Side-chain replacements in a minibinder against a putative phosphatase-like protein

The target is a putative phosphatase-like protein from the TACK group.

Target sequence: MGDMAELCVKGVKIEVRHGSLLDLEVDAIVNPANSMLRMGGGVAGVIKRVGGEVIEREAVKHAPLPVGKAIATTAGRLKARYVIHSPTMETPGPTTREKVYKATYAALKLADEMGLRSIAFPGMGTGVGGLKPIEASEAMFEALVELLERGLRVERVVFVDLNERVVEAFREKLEELRGGLRE

Starting binder sequence: EEIFESEEEFFFRAEEEFFEAKNVEELFELFLKFYRILIKSFGEDKSIILGFYEALLDFILAIKSRQ

The two are predicted to dock like this:
């Protein structure tokens, strides 16, 4: 039963977990940011409050950052080495599956370019952004699959959230990916 | 009344309700409800309180952009 929460595809270990993004020992955790890179609500706010204000101070130097671009900062006091900031929205408000796809893709691509071995994603666009868990998960896995097909050097991708509905959506997409491999 | 030991859990729970608010008035009512819980859980921690105001602003903007 535990093995149903992970899958290896093209040398990449894909994991789904229920828990805190902040507890993971990975090279980077992803902040589902806004383009101004201010870290107020949601996952971004918690990252700043737990990891330190230095994270936001570094991030805002890159603002405005358009949807589809990502940047990395220190992770401050967090266990991760980096925070990768990837906007899902220009300003706080509703987002779209396309923006979540772009944000996920940009974060994975940056991690790959940086030579990172591991990266963790929370649900992207499921808080202030307003996407249903399954919509966000579909977009995120589309981005992952695209990069797997192009050759992703990252060794471990973790999808993690406190929201059980988000985790269920991640598990559903992982099982769909697993089933597709059997074909 | 509920008490939280984790900032992450508190903000997750509060924002889950904030998302359902239909207008700024409802959002503010929820903010006040959770502000009492925040103080009870974490005391008058200025960093946490400021973060809670920053979260409120994000949700105000989100409600306005739904128009």
């Amino acid at each position: 039963m535990g093995d149903m929460a992970e899958l290896c595809v093209k040398g990449v270990k894909i994991e789904v977990r229920h828990g805190s993004l902040l507890d993971l020992e990975v090279d980077a955790i992803v902040n589902p940011a806004n383009s101004m890179l201010r870290m107020g609500g949601g996952v971004a706010g918690v990252i700043k409050r737990v990891g330190g204000e230095v994270i936001e101070r570094e991030a805002v130097k890159h603002a405005p950052l358009p949807v589809g671009k990502a940047i990395a900062t220190t992770a401050g006091r967090l266990k991760a080495r980096y925070v990768i900031h990837s906007p899902t929205m220009e300003t706080p408000g509703p987002t779209t599956r396309e923006k979540v796809y772009k944000a996920t893709y940009a974060a994975l691509k940056l991690a790959d370019e940086m030579g990172l071995r591991s990266i963790a994603f929370p649900g992207m666009g499921t808080g202030v952004g307003g996407l249903k868990p399954i919509e966000a998960s579909e977009a995120m896995f589309e981005a992952l699959v695209e990069l797997l097909e192009r050759g992703l050097r990252v060794e471990r991708v973790v999808f993690v959230d406190l929201n059980e509905r988000v985790v269920e959506a991640f598990r559903e997409k992982l099982e769909e990916l697993r089933g597709g491999l059997r074909e | 009344e509920e008490i939280f030991e984790s900032e992450e859990e508190f903000f997750f729970r509060a924002e889950e309700e904030f998302f359902e608010a239909k207008n700024v008035e409802e959002l503010f009512e929820l903010f006040l409800k959770f502000y009492r819980i925040l103080i009870k859980s974490f005391g008058e921690d200025k960093s946490i309180i400021l973060g809670f105001y920053e979260a409120l602003l994000d949700f105000i903007l989100a409600i306005k952009s739904r128009q």

None of these binders has been made or assayed, so every structure and every effect on binding is a computed prediction.

1. The starting design is the first running best. In its helix 1, Glu15 donates or accepts a hydrogen bond at the backbone of target Gly42. Should Glu15Thr be a priority when choosing binders to make? Result: No, predicted binding falls sharply. The variant cannot be placed on the target with confidence. Threonine can form hydrogen bonds, but it is probably too short to reach the backbone that glutamate engages.

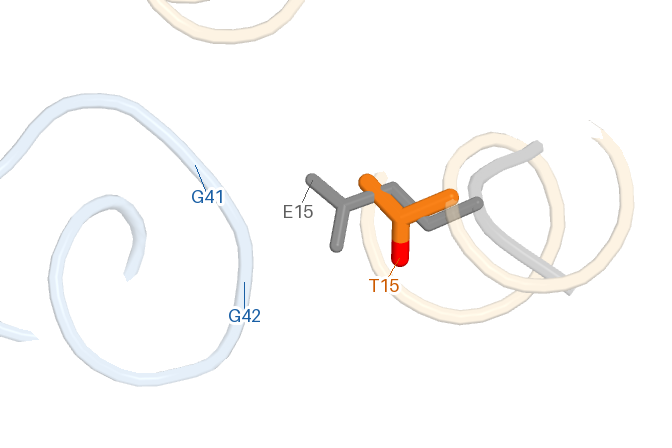
Glu15Thr beside target Gly41 and Gly42, with the old side chain in gray, the new one in orange and the target's residues in blue. Only one of the repeated predictions is pictured each time, with dashes for its possible hydrogen bonds; some don't hold up in repeat predictions, and the text doesn't count them.

2. Binder Gly51, in helix 3, only grazes target Gly40 and Arg49. What does Gly51Asp do to binding? Result: It impairs predicted binding, and glycine stays. No reliable arrangement of the complex emerges, so the cause is uncertain. A position this close to the target may have little room for an added, charged side chain.

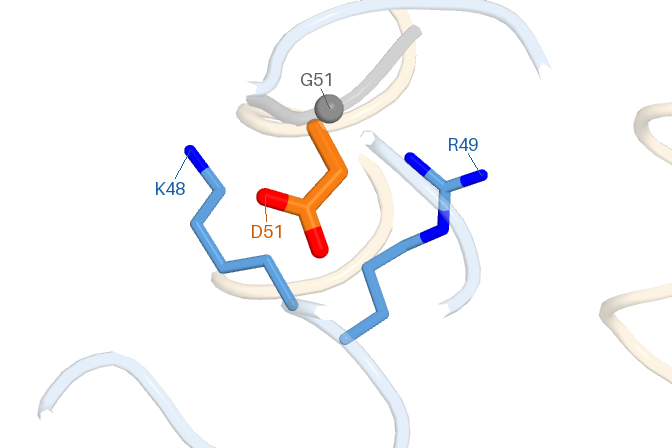
Gly51Asp, shown with target Lys48 and Arg49.

3. Phe11, in the binder's helix 1, rests against target Arg49. Where does the Phe11Glu variant land relative to the running best? Result: Below it in the predictions, with no trustworthy placement on the target. An acid might seem a natural partner for arginine, but an aromatic ring offers a broad face to arginine's long chain and flat charged group, and glutamate probably cannot substitute for that.

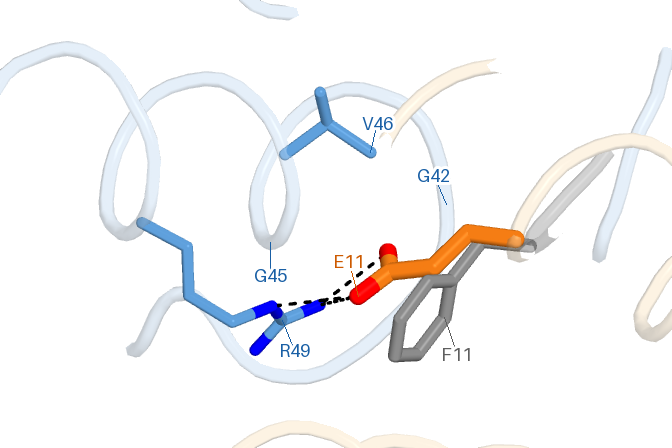
Phe11Glu, with target Gly42, Gly45, Val46 and Arg49.

4. Binder Glu9, in helix 1, makes only faint contact with target Leu162. Is the Glu9Ile variant going to bind the target worse? Result: No, it is predicted to bind better and becomes the running best. Ile9 settles against Leu162, and elsewhere binder Arg66 gains contact with target Pro94. A branched hydrocarbon likely suits the nonpolar leucine better than a carboxylate, which prefers water.

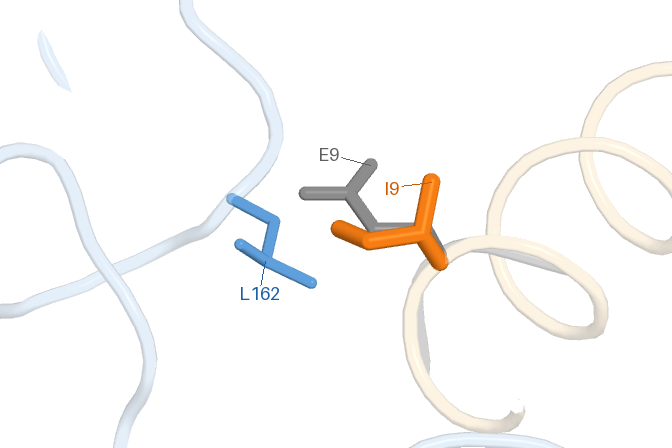
Glu9Ile next to target Leu162.

5. In the running best, which now carries Ile9, binder Glu15 keeps its hydrogen bond to the backbone of target Gly42. Does Glu15Tyr deserve priority for synthesis? Result: No, computed binding drops steeply. Tyrosine lies against target Gly41 and Gly42, but the hydrogen bond is gone. Simply covering this glycine loop with a ring appears to be a poor exchange for a well-placed polar interaction.

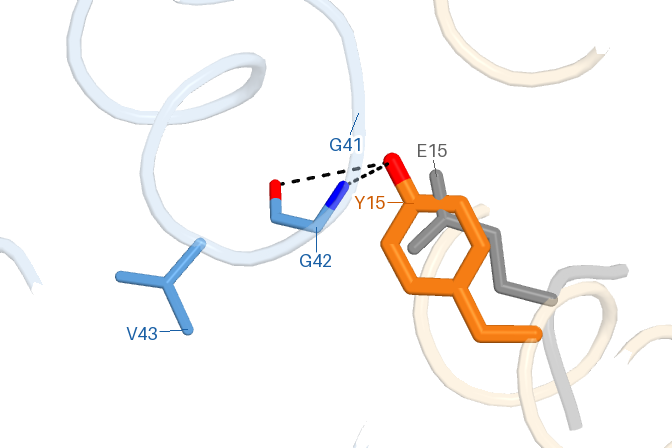
Glu15Tyr, with target Gly41, Gly42 and Val43.

6. Glu15Ala trims the same binder side chain, the hydrogen-bond partner of target Gly42, to a methyl group. What is the effect on binding? Result: It is predicted to be severely impaired, and the binder's position on the target becomes uncertain. Small, polar and aromatic replacements all fare badly here, which suggests that the site needs glutamate's combination of reach and a carboxylate.

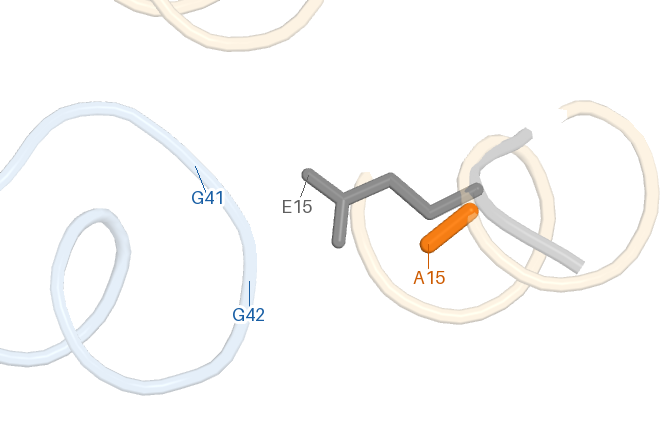
Glu15Ala beside target Gly41 and Gly42.

7. Ala55, in the binder's helix 3, lightly brushes target Gly40 and Gly41. Where does Ala55Leu stand against the running best? Result: Far below it in predicted binding. Leucine presses against Gly41, and binder Glu7 gains a salt bridge with target Arg49. However, binder Glu15 loses its hydrogen bond to target Gly42, binder Glu54 its salt bridge with target Lys48, and binder Asp58 its contact with target Gly40. The extra bulk probably wedges the binder away from the loop.

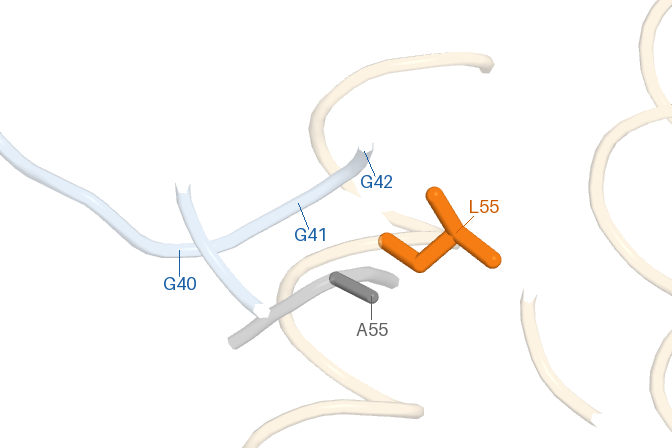
Ala55Leu, with target Gly40, Gly41 and Gly42.

8. Phe11Asp puts a short acid in place of the binder ring that leans on target Arg49. Will this variant bind worse? Result: Yes, it is expected to bind much worse. The modelled complex is too uncertain to supply new contacts. As with glutamate in step 3, a charge opposite to arginine's seems unable to make up for the missing ring.

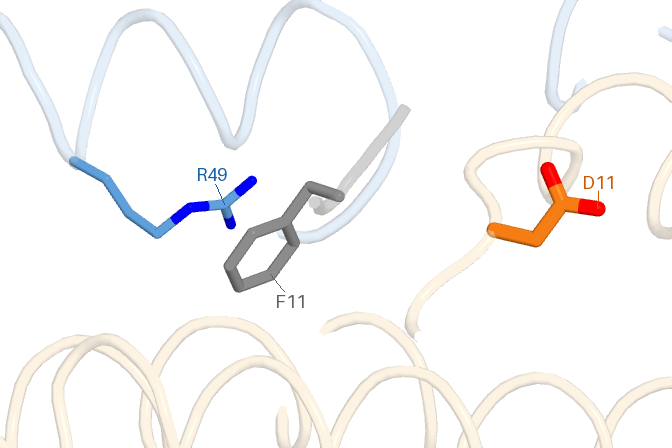
Phe11Asp laid onto the earlier design's pose, with target Arg49.

9. Phe11Glu again replaces the binder's aromatic contact with target Arg49, this time in the design containing Ile9. Is it a variant to prioritize? Result: No, predicted binding falls far below that of the running best, and there is no dependable model of the complex. Ile9 does not rescue this replacement, which supports the inference that Phe11 supplies packing that an acid cannot.

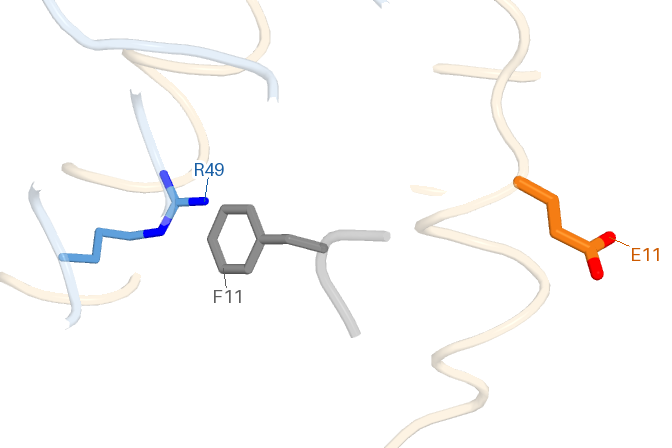
Phe11Glu superimposed on the earlier design's pose, with target Arg49.

10. In the running best, Glu7 of helix 1 only skims target Arg49 and Val50. How does Glu7Asp affect binding? Result: It has no appreciable predicted effect, so Glu7 stays. Aspartate keeps the negative charge and the same light contacts. Shortening the side chain probably costs little because it is so loosely engaged.

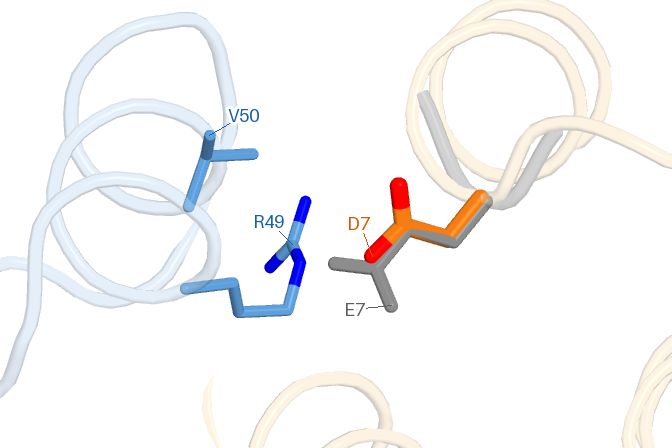
Glu7Asp near target Arg49 and Val50.

11. Glu7Leu removes the charge from that binder position, at the fringe of target Arg49 and Val50. Where does this variant land? Result: On par in the predictions, leaving the running best unchanged. Leucine just reaches Arg49, and the backbone of binder Gly51 gains a hydrogen bond to that arginine. Together with step 10, this suggests that neither length nor charge is critical at position 7.

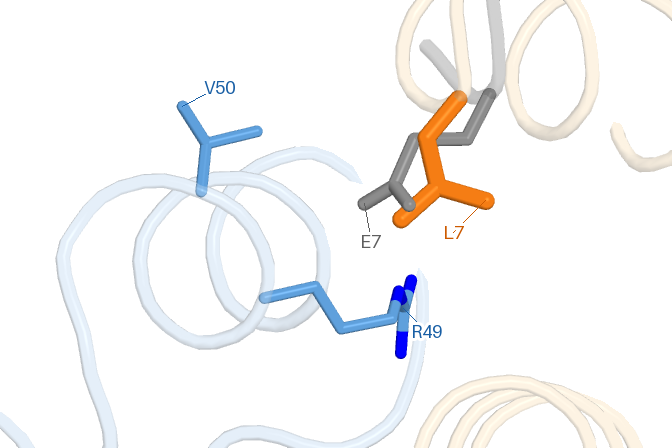
Glu7Leu near target Arg49 and Val50.

12. Binder Asp58, in helix 3, nestles against target Gly40, Gly41 and Pro92 and forms a hydrogen bond with the Gly41 backbone. Is Asp58Ser going to weaken binding? Result: Yes, by a large predicted margin. Serine retains only marginal contact with those residues, although binder Phe19 gains contact with target Gly127. Lost packing, the lost hydrogen bond or both could be responsible, and this step alone cannot separate them.

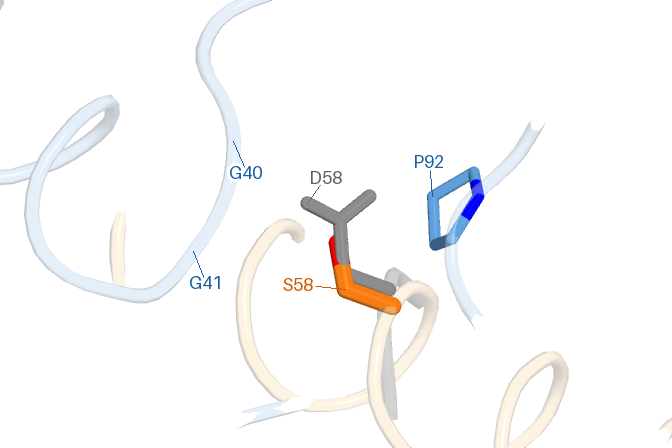
Asp58Ser, with target Gly40, Gly41 and Pro92.

13. Asp58Val puts a nonpolar side chain where the binder's aspartate hydrogen-bonds to target Gly41 and fits against Gly40, Gly41 and Pro92. Should it move up the queue for synthesis? Result: There is no particular reason, as predicted binding is about unchanged, and Asp58 stays. Valine preserves the packing without the hydrogen bond. Binder Phe19 again gains contact with target Gly127, so that contact does not distinguish valine from serine. Filling the space at position 58 appears to matter more than the hydrogen bond.

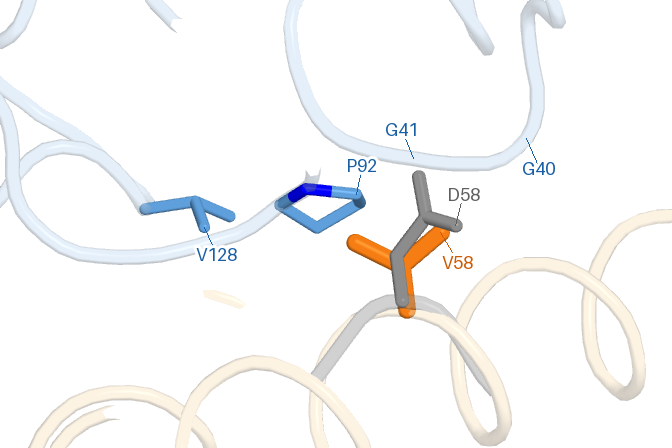
Asp58Val, with target Gly40, Gly41, Pro92 and Val128.

14. Ser65, near the end of the binder's helix 3, has glancing contact with target Pro92, Gly93 and Pro94. What does Ser65Ala mean for binding? Result: It improves predicted binding and joins Ile9 in the running best. Alanine touches the same residues just as lightly, so the contacts do not explain the gain. It may help by favoring the helix or by presenting a less polar surface to the prolines.

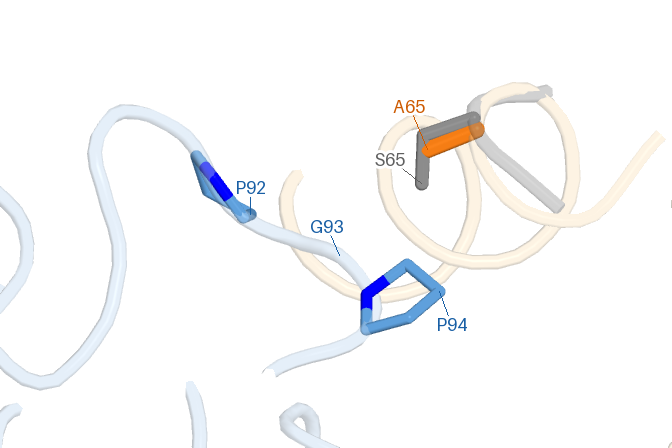
Ser65Ala beside target Pro92, Gly93 and Pro94.

15. With Ala65 in place, binder Ala55 still sits at the edge of contact with target Gly40 and Gly41. Where does Ala55Leu land against this running best? Result: Far below it, as computed. Leucine only grazes target Gly41 and Gly42. Binder Glu7 gains packing and a salt bridge with target Arg49, and binder Phe11 meets target Val46. Yet binder Glu54 loses its salt bridge to target Lys48, while binder Asp58 loses its contact with target Gly40 and its hydrogen bond to Gly41. As in step 7, bulk here seems to disturb the surrounding interactions.

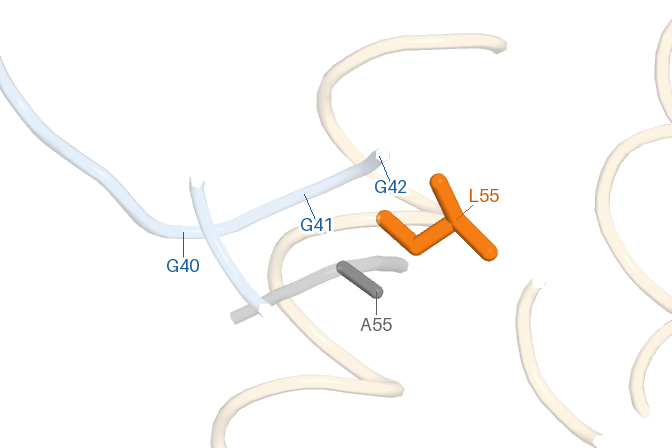
Ala55Leu, shown with target Gly40, Gly41 and Gly42.

16. Binder Phe12, in helix 1, lies against target Leu162 and Asn163. Will the Phe12Met variant bind worse? Result: No, it is predicted to bind about equally, and Phe12 is retained. Methionine covers the same residues. Binder Glu7 gains a salt bridge with target Arg49 and binder Glu54 a contact with target Gly40, while binder Ile9 and Asp58 lose their packing against target Leu162 and Gly41, respectively. A large, flexible nonpolar side chain apparently serves as well as a ring here.

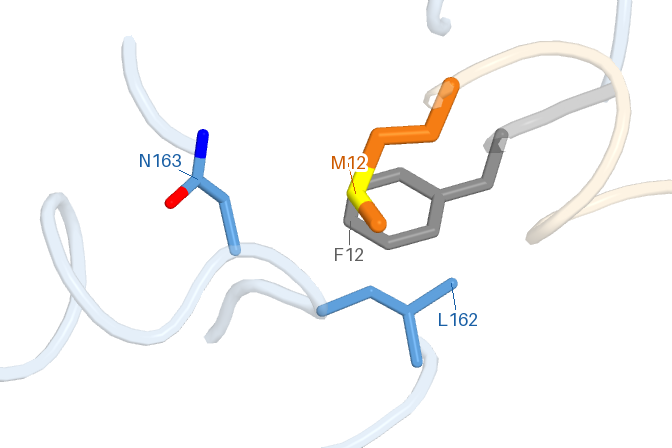
Phe12Met, with target Leu162 and Asn163.

17. Binder Phe19, in helix 1, sits against target Gly127 and Gly130. Is Phe19Lys worth prioritizing? Result: Yes, predicted binding rises, and Lys19 is carried forward with Ile9 and Ala65. Lysine keeps the Gly127 contact and adds a hydrogen bond to the backbone of target Thr126, while binder Glu16 gains one to target Asn163. The new bonds may help, or a flexible chain may simply fit this loop better than a rigid ring.

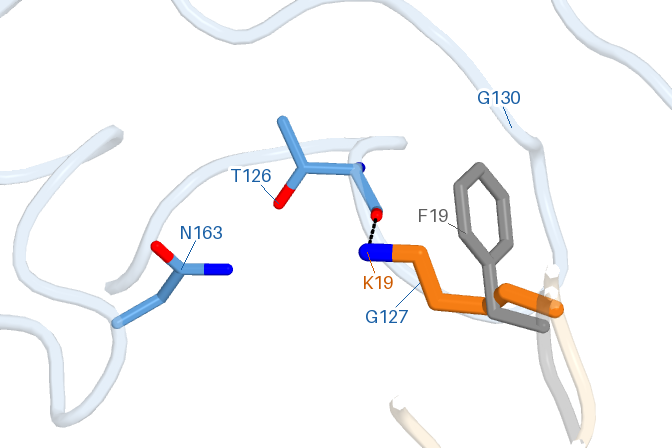
Phe19Lys, with target Thr126, Gly127, Gly130 and Asn163.

18. Binder Lys19 now hydrogen-bonds to the backbone of target Thr126 and lies along Gly127. How does Lys19Leu change binding? Result: Hardly at all in the predictions, so Lys19 stays. Leucine fits against target Gly127 and Val128, and binder Ala62 also gains contact with Val128. The Thr126 bond disappears, as does the bond from binder Glu16 to target Asn163. Nonpolar packing seems able to replace these polar contacts, and both side chains may benefit from being less bulky than phenylalanine.

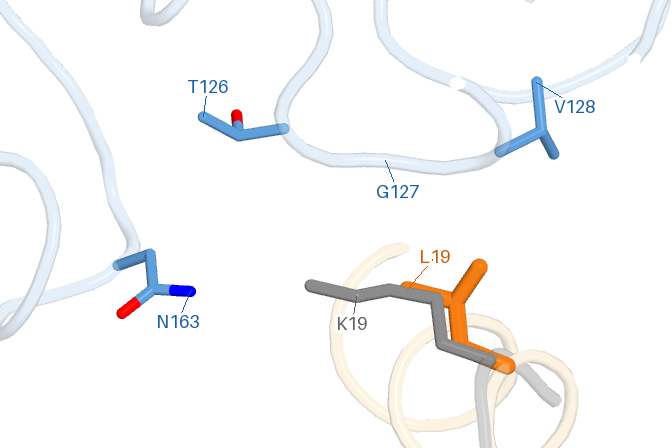
Lys19Leu, with target Thr126, Gly127, Val128 and Asn163.

The best design overall comes from step 17 and carries Glu9Ile, Phe19Lys and Ser65Ala. It is predicted to bind far better than the starting design, and its interface is modelled with confidence.

Final binder sequence: EEIFESEEIFFFRAEEEFKEAKNVEELFELFLKFYRILIKSFGEDKSIILGFYEALLDFILAIKARQ

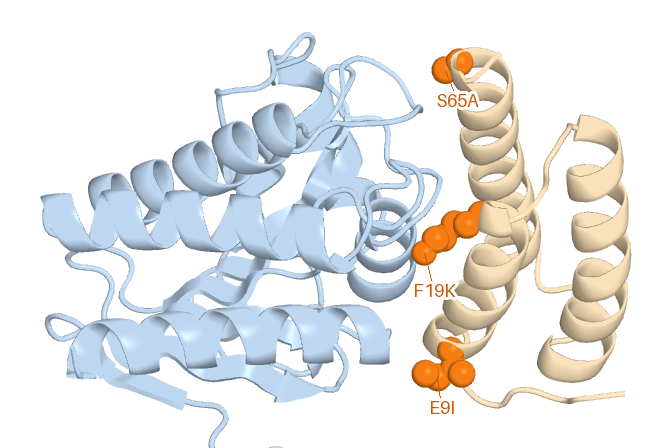
The whole final complex, with the target in pale blue, the binder in pale orange and the side chains that differ from the start as orange spheres.

Against this target, the predictions favor a binder whose helices 1 and 3 fit closely around the target's loop from Gly40 to Gly42. That means glutamate at binder position 15 to reach the loop's backbone, small residues at 51 and 55, and a side chain at 58 that fills the space beside target Pro92, as aspartate and valine do. They also favor keeping binder Phe11 against target Arg49.

Near target Leu162, the favored binder residues are nonpolar: isoleucine at 9, and phenylalanine or methionine at 12. Lysine or leucine suits position 19, alanine is preferred to serine at 65, and position 7 is tolerant. The final model also pairs binder Glu8 with target Ser20, Leu22, Val46 and Leu162, and binder Glu16, Glu54, Phe59, Leu61 and Arg66 with target Asn163, Lys48, Val128, Pro92 and Pro94, respectively, although no step tests those positions directly.

The predictions argue against acids at binder position 11, threonine, alanine or tyrosine at 15, aspartate at 51, leucine's bulk at 55 and serine at 58.